Researcher: A loop tyrosine stands out in this site on the target, a DUF2778 domain-containing protein from Betaproteobacteria.

The target sequence is MPDWGYEQSTGNLYRDGVVVAPVAQGYSGYGSGKNNPDMQAASDLGPIPVGEYSIGPMVELHGGQVKNAVTLTPSPANQMFGRTGFFCHGDSNDHPGEASQGCIIIKELAIRQQMAASAPAILRVVRGP

The starting 93-residue minibinder is QRVLDENPLPENLVHKDTVPVKIEVAPDGTVTVERDPKKKVSEKDLKDMIDVLRMRVRRYQKEGKGDVVARAEVLFNKDGHLVPSRTEFTLLN

The two are predicted to dock like this:
Amino acid sequence: MPDWGYEQSTGNLYRDGVVVAPVAQGYSGYGSGKNNPDMQAASDLGPIPVGEYSIGPMVELHGGQVKNAVTLTPSPANQMFGRTGFFCHGDSNDHPGEASQGCIIIKELAIRQQMAASAPAILRVVRGP
Amino acid sequence: QRVLDENPLPENLVHKDTVPVKIEVAPDGTVTVERDPKKKVSEKDLKDMIDVLRMRVRRYQKEGKGDVVARAEVLFNKDGHLVPSRTEFTLLN
């Protein structure tokens, strides 16, 4: 049973079936692919693909430009469409709403800290309504 | 030359009735687009693909990995919308 849930279409994050992050502020993907499940196979545009992910430790990305990114390791059973490099990290200060090329964006650091602290834990990504 | 990243075209998404567009993004950010001008494609979808390719090229430079060329063969369906496409990022010597 997954400890966390994420909906592609809404950006909602759930813990134990209860909404944790604000609906309007969670997202995954860029431009026409942002929160668009039909684009999940499109590298860098589509949302994080449907499937299960092991939640891991926080890391820094891109030479320290992105701090406090939660590692998301796809299950081998997931259809990843050749896409790699999935994390949950914060939003861009300079370009809000445009920080994802497939990573889950949750701006609240406290929520990302809860995710990392729950490891070993499973995040299940679903299409959503 | 060294391929840093590559996203293959998924086999189940290849369509006979697609319109191909070739994109190249040079290390300085210059974009070259090779397309049939008589074929309609979503300019927004094309712009979004160009944006993400330029972002990736710029990110490799900021990370100190060197000058990278992005190449994409993007496919558009007959409604003019982008379907998943192949991309490749190559480090120049």
């Amino acid at each position: 049973m997954p400890d966390w849930g994420y909906e592609q279409s809404t950006g909602n994050l759930y813990r134990d079936g209860v909404v944790v992050a604000p609906v309007a502020q969670g997202y995954s993907g860029y431009g026409s692919g942002k929160n668009n499940p039909d684009m999940q196979a499109a590298s860098d545009l589509g949302p994080i693909p449907v499937g299960e992910y092991s939640i891991g430790p926080m890391v820094e990305l891109h030479g320290g430009q992105v701090k406090n990114a939660v590692t998301l390791t796809p299950s081998p059973a997931n259809q990843m469409f050749g896409r790699t490099g999935f994390f949950c990290h914060g939003d861009s200060n300079d370009h809000p709403g445009e920080a994802s090329q497939g990573c889950i964006i949750i701006k609240e650091l406290a929520i990302r800290q809860q995710m990392a602290a729950s490891a070993p834990a499973i995040l299940r990504v679903v299409r959503g309504p | 030359q060294r391929v840093l990243d590559e996203n293959p075209l998924p086999e189940n998404l290849v369509h006979k009735d697609t319109v191909p567009v070739k994109i190249e993004v040079a290390p300085d950010g210059t974009v070259t687009v090779e397309r049939d001008p008589k074929k309609k494609v979503s300019e927004k979808d094309l712009k979004d693909m160009i944006d993400v390719l330029r972002m990736r090229v710029r990110r490799y430079q900021k990370e100190g990995k060197g000058d990278v060329v992005a190449r994409a063969e993007v496919l558009f369906n007959k409604d003019g919308h982008l379907v998943p496409s192949r991309t490749e990022f190559t480090l120049l010597n």

How do they meet?

Modeller: All structures and outcomes here are computed, not measured. That tyrosine, Y30, lies against D48, D51, V52 and M55 on the binder's first helix. Binder loops and strand 5 reach the target's M39, A41 and S43.

Researcher: Binder helix residue R59 touches target H62 and hydrogen-bonds to Q101, while loop residue L82 rests on target M39. What does R59K+L82F do?

Modeller: Predicted affinity decreases sharply, and no reliable binding arrangement emerges. Lysine may not reproduce arginine's hydrogen bonding, but the bulkier phenylalanine could also be responsible.

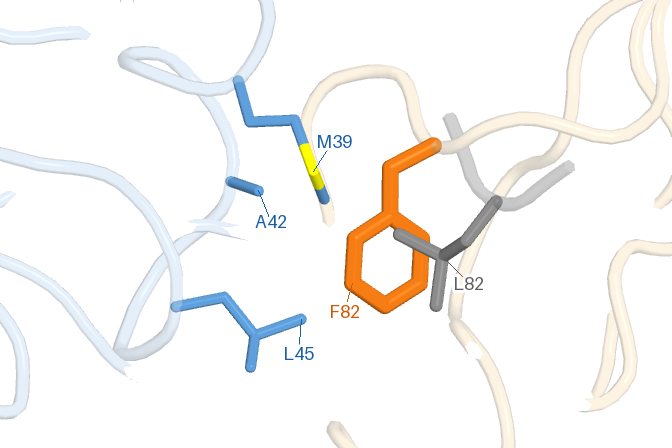
L82F is shown with the old side chain gray, the new one orange, and target M39, A42 and L45 blue. Dashes in these pictures mark polar contacts in a single prediction; the discussion ignores those that don't recur across predictions.

Researcher: In the binder helix, D48 touches target Y30 and G31 and hydrogen-bonds to S32's backbone and side chain. Binder E63 hydrogen-bonds to target H62. What about D48N+E63D?

Modeller: There is a large decrease in predicted affinity, with the binder's placement uncertain. Losing a charge or shortening the reach toward H62 could each matter.

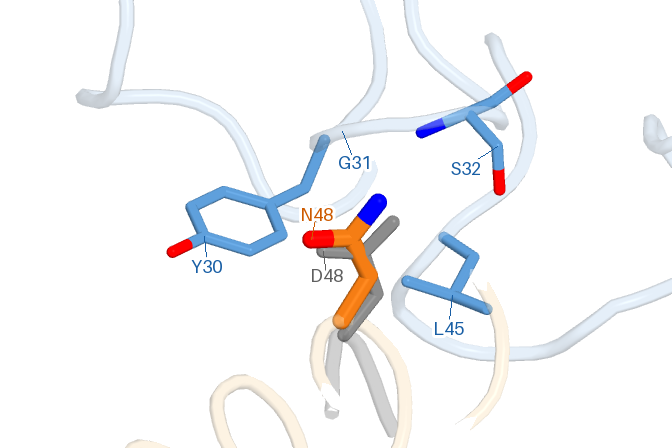
D48N is shown with target Y30, G31, S32 and L45.

Researcher: Binder V52 sits against target Y30, D44 and L45, and P84, on strand 5, against target A41. How does V52Y+P84L fare?

Modeller: Predicted affinity decreases, and the new contacts are unresolved. Both side chains grow, so crowding is plausible at either position.

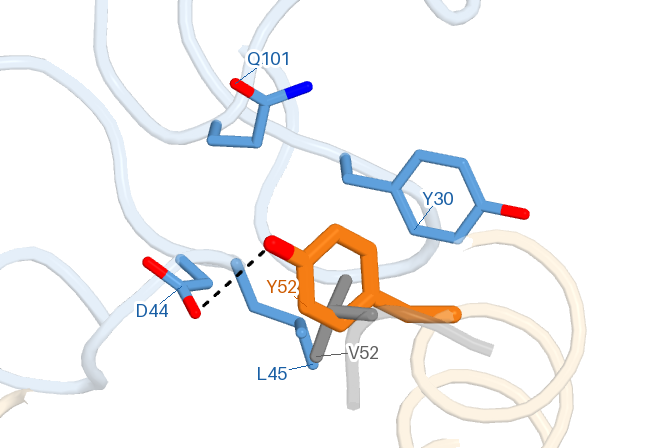
V52Y is shown among target Y30, D44, L45 and Q101.

Researcher: R56Y+L82I changes the binder helix's salt-bridge partner for target D44, and the leucine on target M39. What follows?

Modeller: Predicted affinity decreases, with no dependable model of the complex. Tyrosine cannot replace the positive charge facing D44, a likely cost, although isoleucine may contribute.

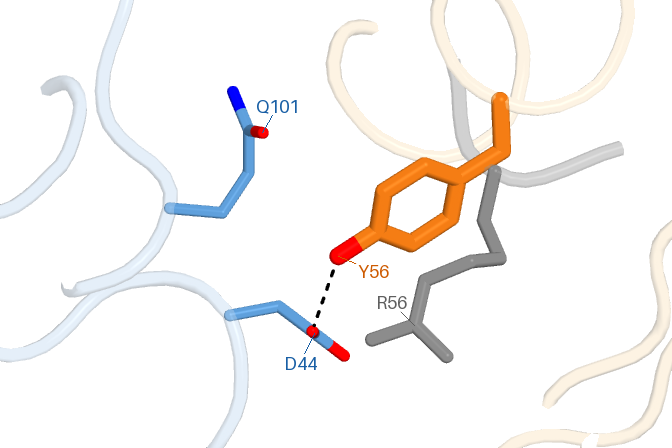
R56Y appears beside target D44 and Q101.

Researcher: And V52F+R59M, changing the valine against target Y30, D44 and L45 and the arginine bonded to target Q101?

Modeller: Predicted affinity decreases steeply, and the binder finds no convincing position. Phenylalanine may crowd the site, and methionine cannot donate arginine's hydrogen bond, but this candidate doesn't separate those effects.

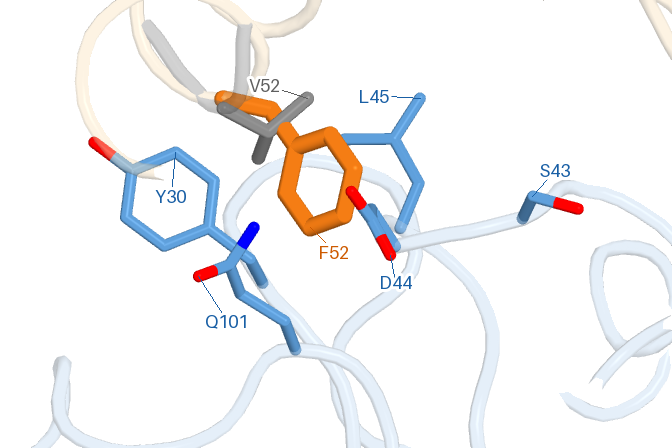
V52F is laid onto the earlier pose, near target Y30, D44, L45 and Q101.

Researcher: What does V52W do alone, in that same spot by target Y30, D44 and L45?

Modeller: It brings a large decrease in predicted affinity and leaves the arrangement uncertain. All three candidates with an aromatic here lose ground, suggesting too little room for a ring.

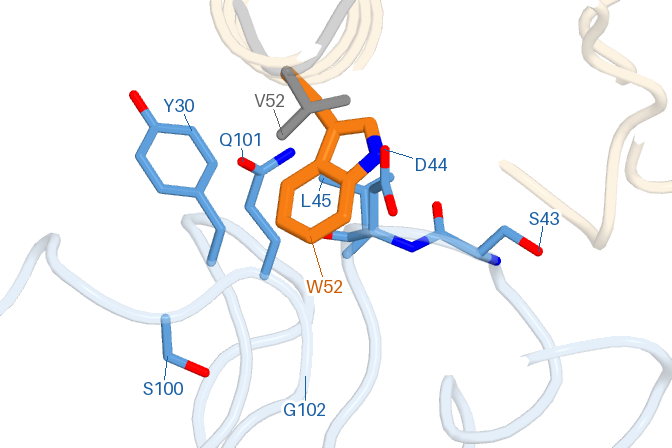
V52W is overlaid on the earlier pose, with target Y30, D44, L45 and Q101.

Researcher: D48T replaces the binder aspartate that hydrogen-bonds to target S32. What happens?

Modeller: Predicted affinity decreases greatly, and no contacts can be assigned with confidence. A carboxylate can accept hydrogen bonds from both a backbone NH and a hydroxyl, and neutral, branched threonine probably cannot match that geometry.

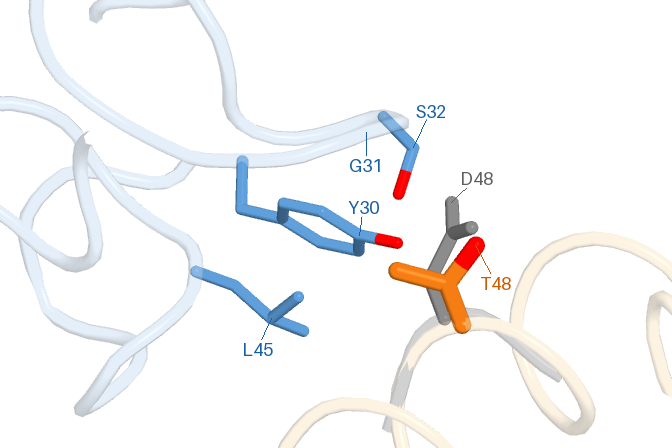
D48T is laid onto the earlier pose beside target Y30, G31 and S32.

Researcher: Binder M55 lies against target Y30 and Q101. How about M55R?

Modeller: Predicted affinity decreases. Arginine keeps the Y30 contact and gains a salt bridge to target E98 and a hydrogen bond to its backbone, but leaves Q101. Those bonds may not repay the cost of stripping water from the charges.

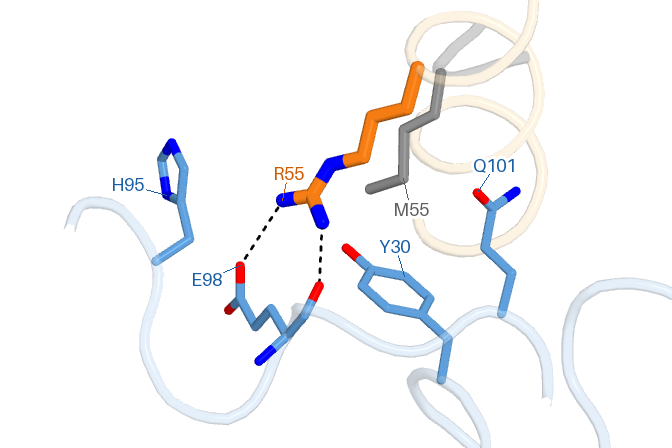
M55R is shown with target Y30, H95, E98 and Q101.

Researcher: D48K reverses the binder's charge beside target G31 and S32. What is the result?

Modeller: A steep decrease in predicted affinity, without a trustworthy placement. Lysine's side chain donates hydrogen bonds where this target loop appears to need an acceptor.

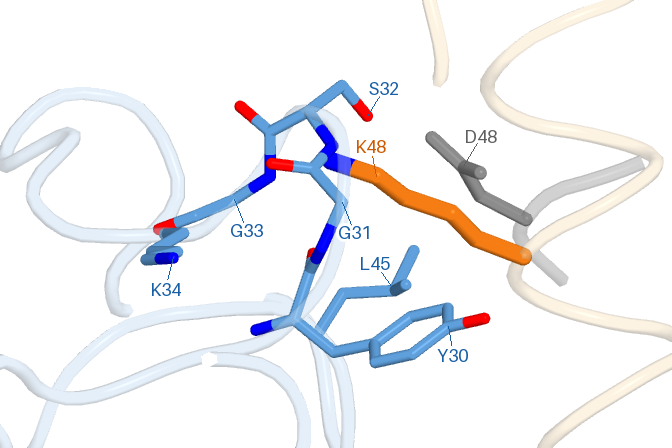
D48K is overlaid on the earlier pose near target G31, S32 and K34.

Researcher: Binder S85, on strand 5, has no consistent target contact. What does S85A do?

Modeller: Predicted affinity increases greatly, and this replaces the starting sequence as the best design so far. Alanine only grazes target A41, A42 and S43, while binder F89 gains contact with S43. Removing the hydroxyl may let the strand settle against that loop, though such light contacts hardly explain the size of the gain.

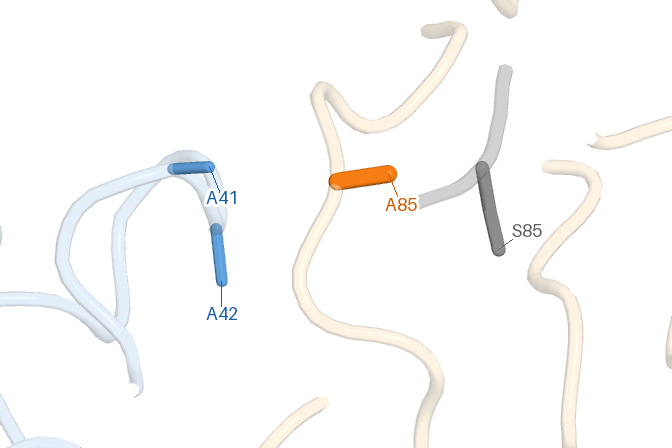
S85A is shown by target A41 and A42, with the old binder laid onto the new pose.

Researcher: With S85A kept, binder L82 just brushes target M39 and L45. And L82Q?

Modeller: Predicted affinity decreases, so leucine stays. Glutamine meets target A42 and L45, and binder P10 and L13 reach target F81, but binder M55, P84 and F89 lose their respective contacts with target Q101, M39 and S43. The losses may outweigh the gains.

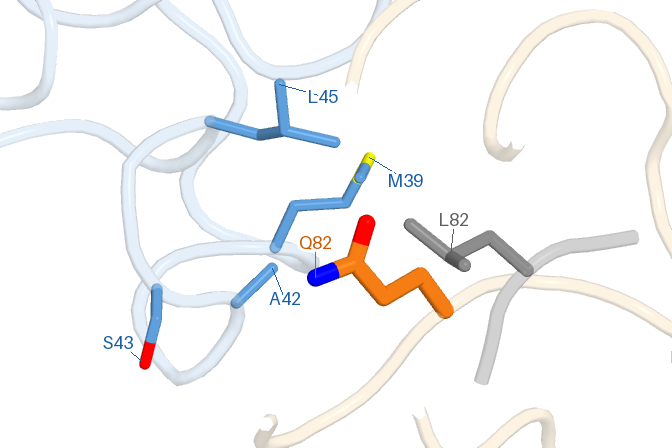
L82Q appears with target M39, A42, S43 and L45.

Researcher: P8T changes a binder loop proline that makes no lasting contact with the target. How does it compare?

Modeller: Predicted affinity increases, and P8T is carried forward. Threonine has no stable contact either. Elsewhere, binder T87 now touches target A42 and hydrogen-bonds to the S43 backbone, while binder F89 leaves S43. The effect seems indirect, perhaps from relaxing proline's backbone constraint.

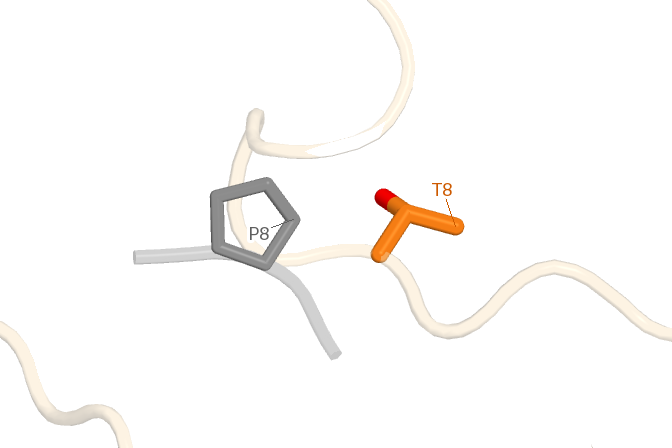
P8T is shown with the old binder laid onto the new pose and no target residue close enough to draw.

Researcher: D48E lengthens the binder's acidic side chain at target Y30, G31 and S32. What comes of that?

Modeller: A decrease in predicted affinity. Glutamate preserves the S32 hydrogen bonds, and binder K44 also bonds to S32, but binder T87 loses its A42 contact and S43 backbone bond. The charge seems suitable, while the extra length may displace the strand.

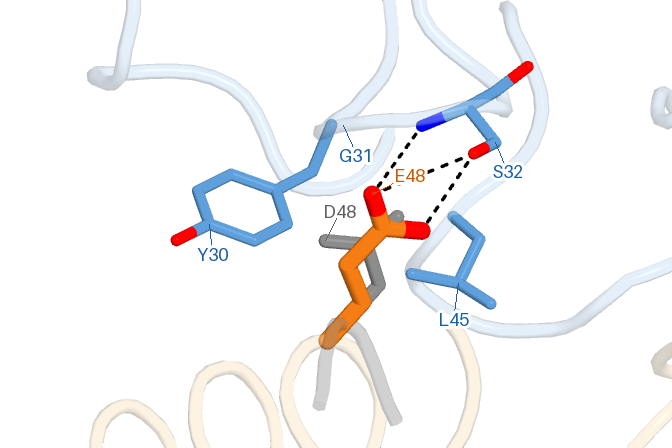
D48E appears beside target Y30, G31, S32 and L45.

Researcher: Binder V52 still meets target Y30, D44 and L45, and binder P84 now touches target M39, A41 and A42. What about V52S+P84A?

Modeller: Predicted affinity increases, so both join the best design so far. S52 stays against Y30 and hydrogen-bonds to the target's D44 backbone and Q101, while A84 keeps only A41. The binder shifts, bringing its N7 to target G82 and P10 to target F81, though its D51 loses a hydrogen bond to Y30. A small hydroxyl plausibly satisfies polar groups that valine cannot, but neither substitution can be credited alone.

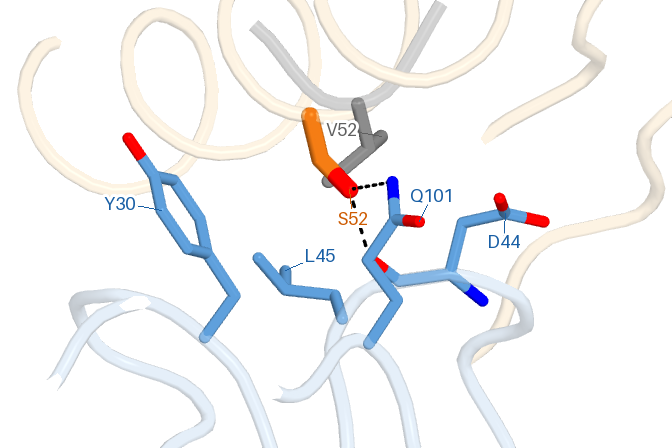
V52S is shown among target Y30, D44, L45 and Q101.

Researcher: D48R+E63K changes the binder residues hydrogen-bonded to target S32 and H62, respectively. How does this candidate do?

Modeller: Predicted affinity decreases sharply, and the complex is poorly defined. That fits the apparent need for a short acidic side chain at 48, though E63K may share the blame.

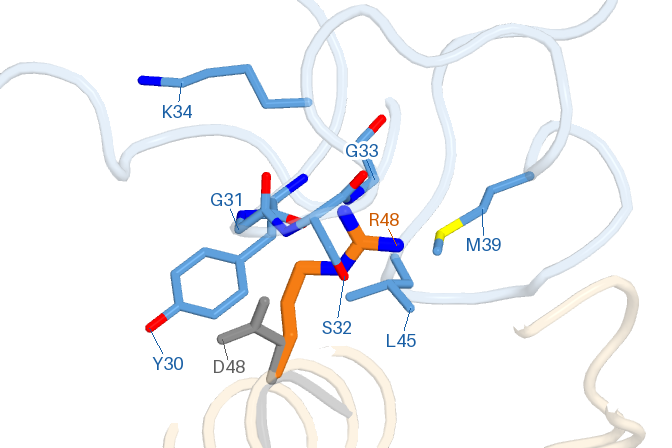
D48R is laid onto the earlier pose near target Y30, G31, S32 and K34.

Researcher: Binder loop residue N7 now rests on target G82. What does N7T do?

Modeller: Predicted affinity increases, and the substitution stays. T7 hydrogen-bonds to target S43 and touches R83. Binder T8 gains a backbone-to-backbone bond with G82, and binder A85's backbone bonds to S43 as T87 loses its bond there. Threonine's short, branched side chain may help seat the loop.

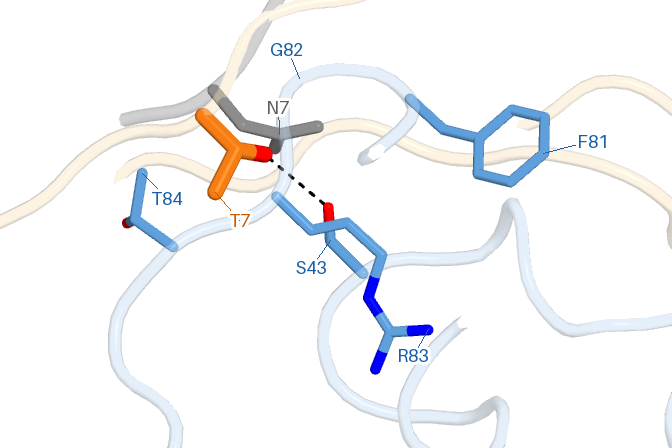
N7T appears with target S43, F81, G82, R83 and T84.

Researcher: Which design is best overall?

Modeller: The one carrying N7T+P8T+V52S+P84A+S85A, with a confidently modelled interface and a large increase in predicted affinity over the start.

Its sequence is QRVLDETTLPENLVHKDTVPVKIEVAPDGTVTVERDPKKKVSEKDLKDMIDSLRMRVRRYQKEGKGDVVARAEVLFNKDGHLVAARTEFTLLN

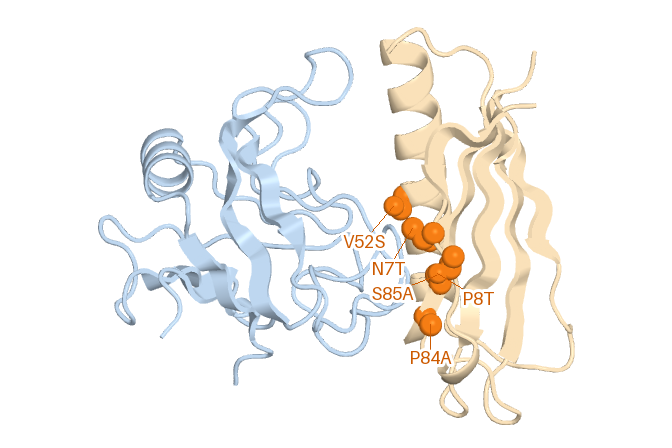
The final complex shows the target pale blue, the binder pale orange, and side chains that differ from the start as orange spheres.

Researcher: What does this target want from a binder?

Modeller: The predictions favor a helix with aspartate at 48, accepting hydrogen bonds from target S32, and a small residue at 52, where serine reaches the target's D44 backbone and Q101. They favor methionine over arginine at 55, against target Y30. Binder R56, R59 and E63, facing target D44, Q101 and H62 respectively, also look worth keeping, although they change only in paired substitutions.

Beside the helix, the favored design has alanines at 84 and 85, with the strand backbone bonding to target A41 and S43, leucine at 82 against target L45, and threonines at 7 and 8 near target S43 and G82.

The predictions argue against aromatic bulk at binder position 52, and against neutral, positive or longer side chains at 48. They also caution against judging a substitution by its own new contacts, since it can cost others across the interface.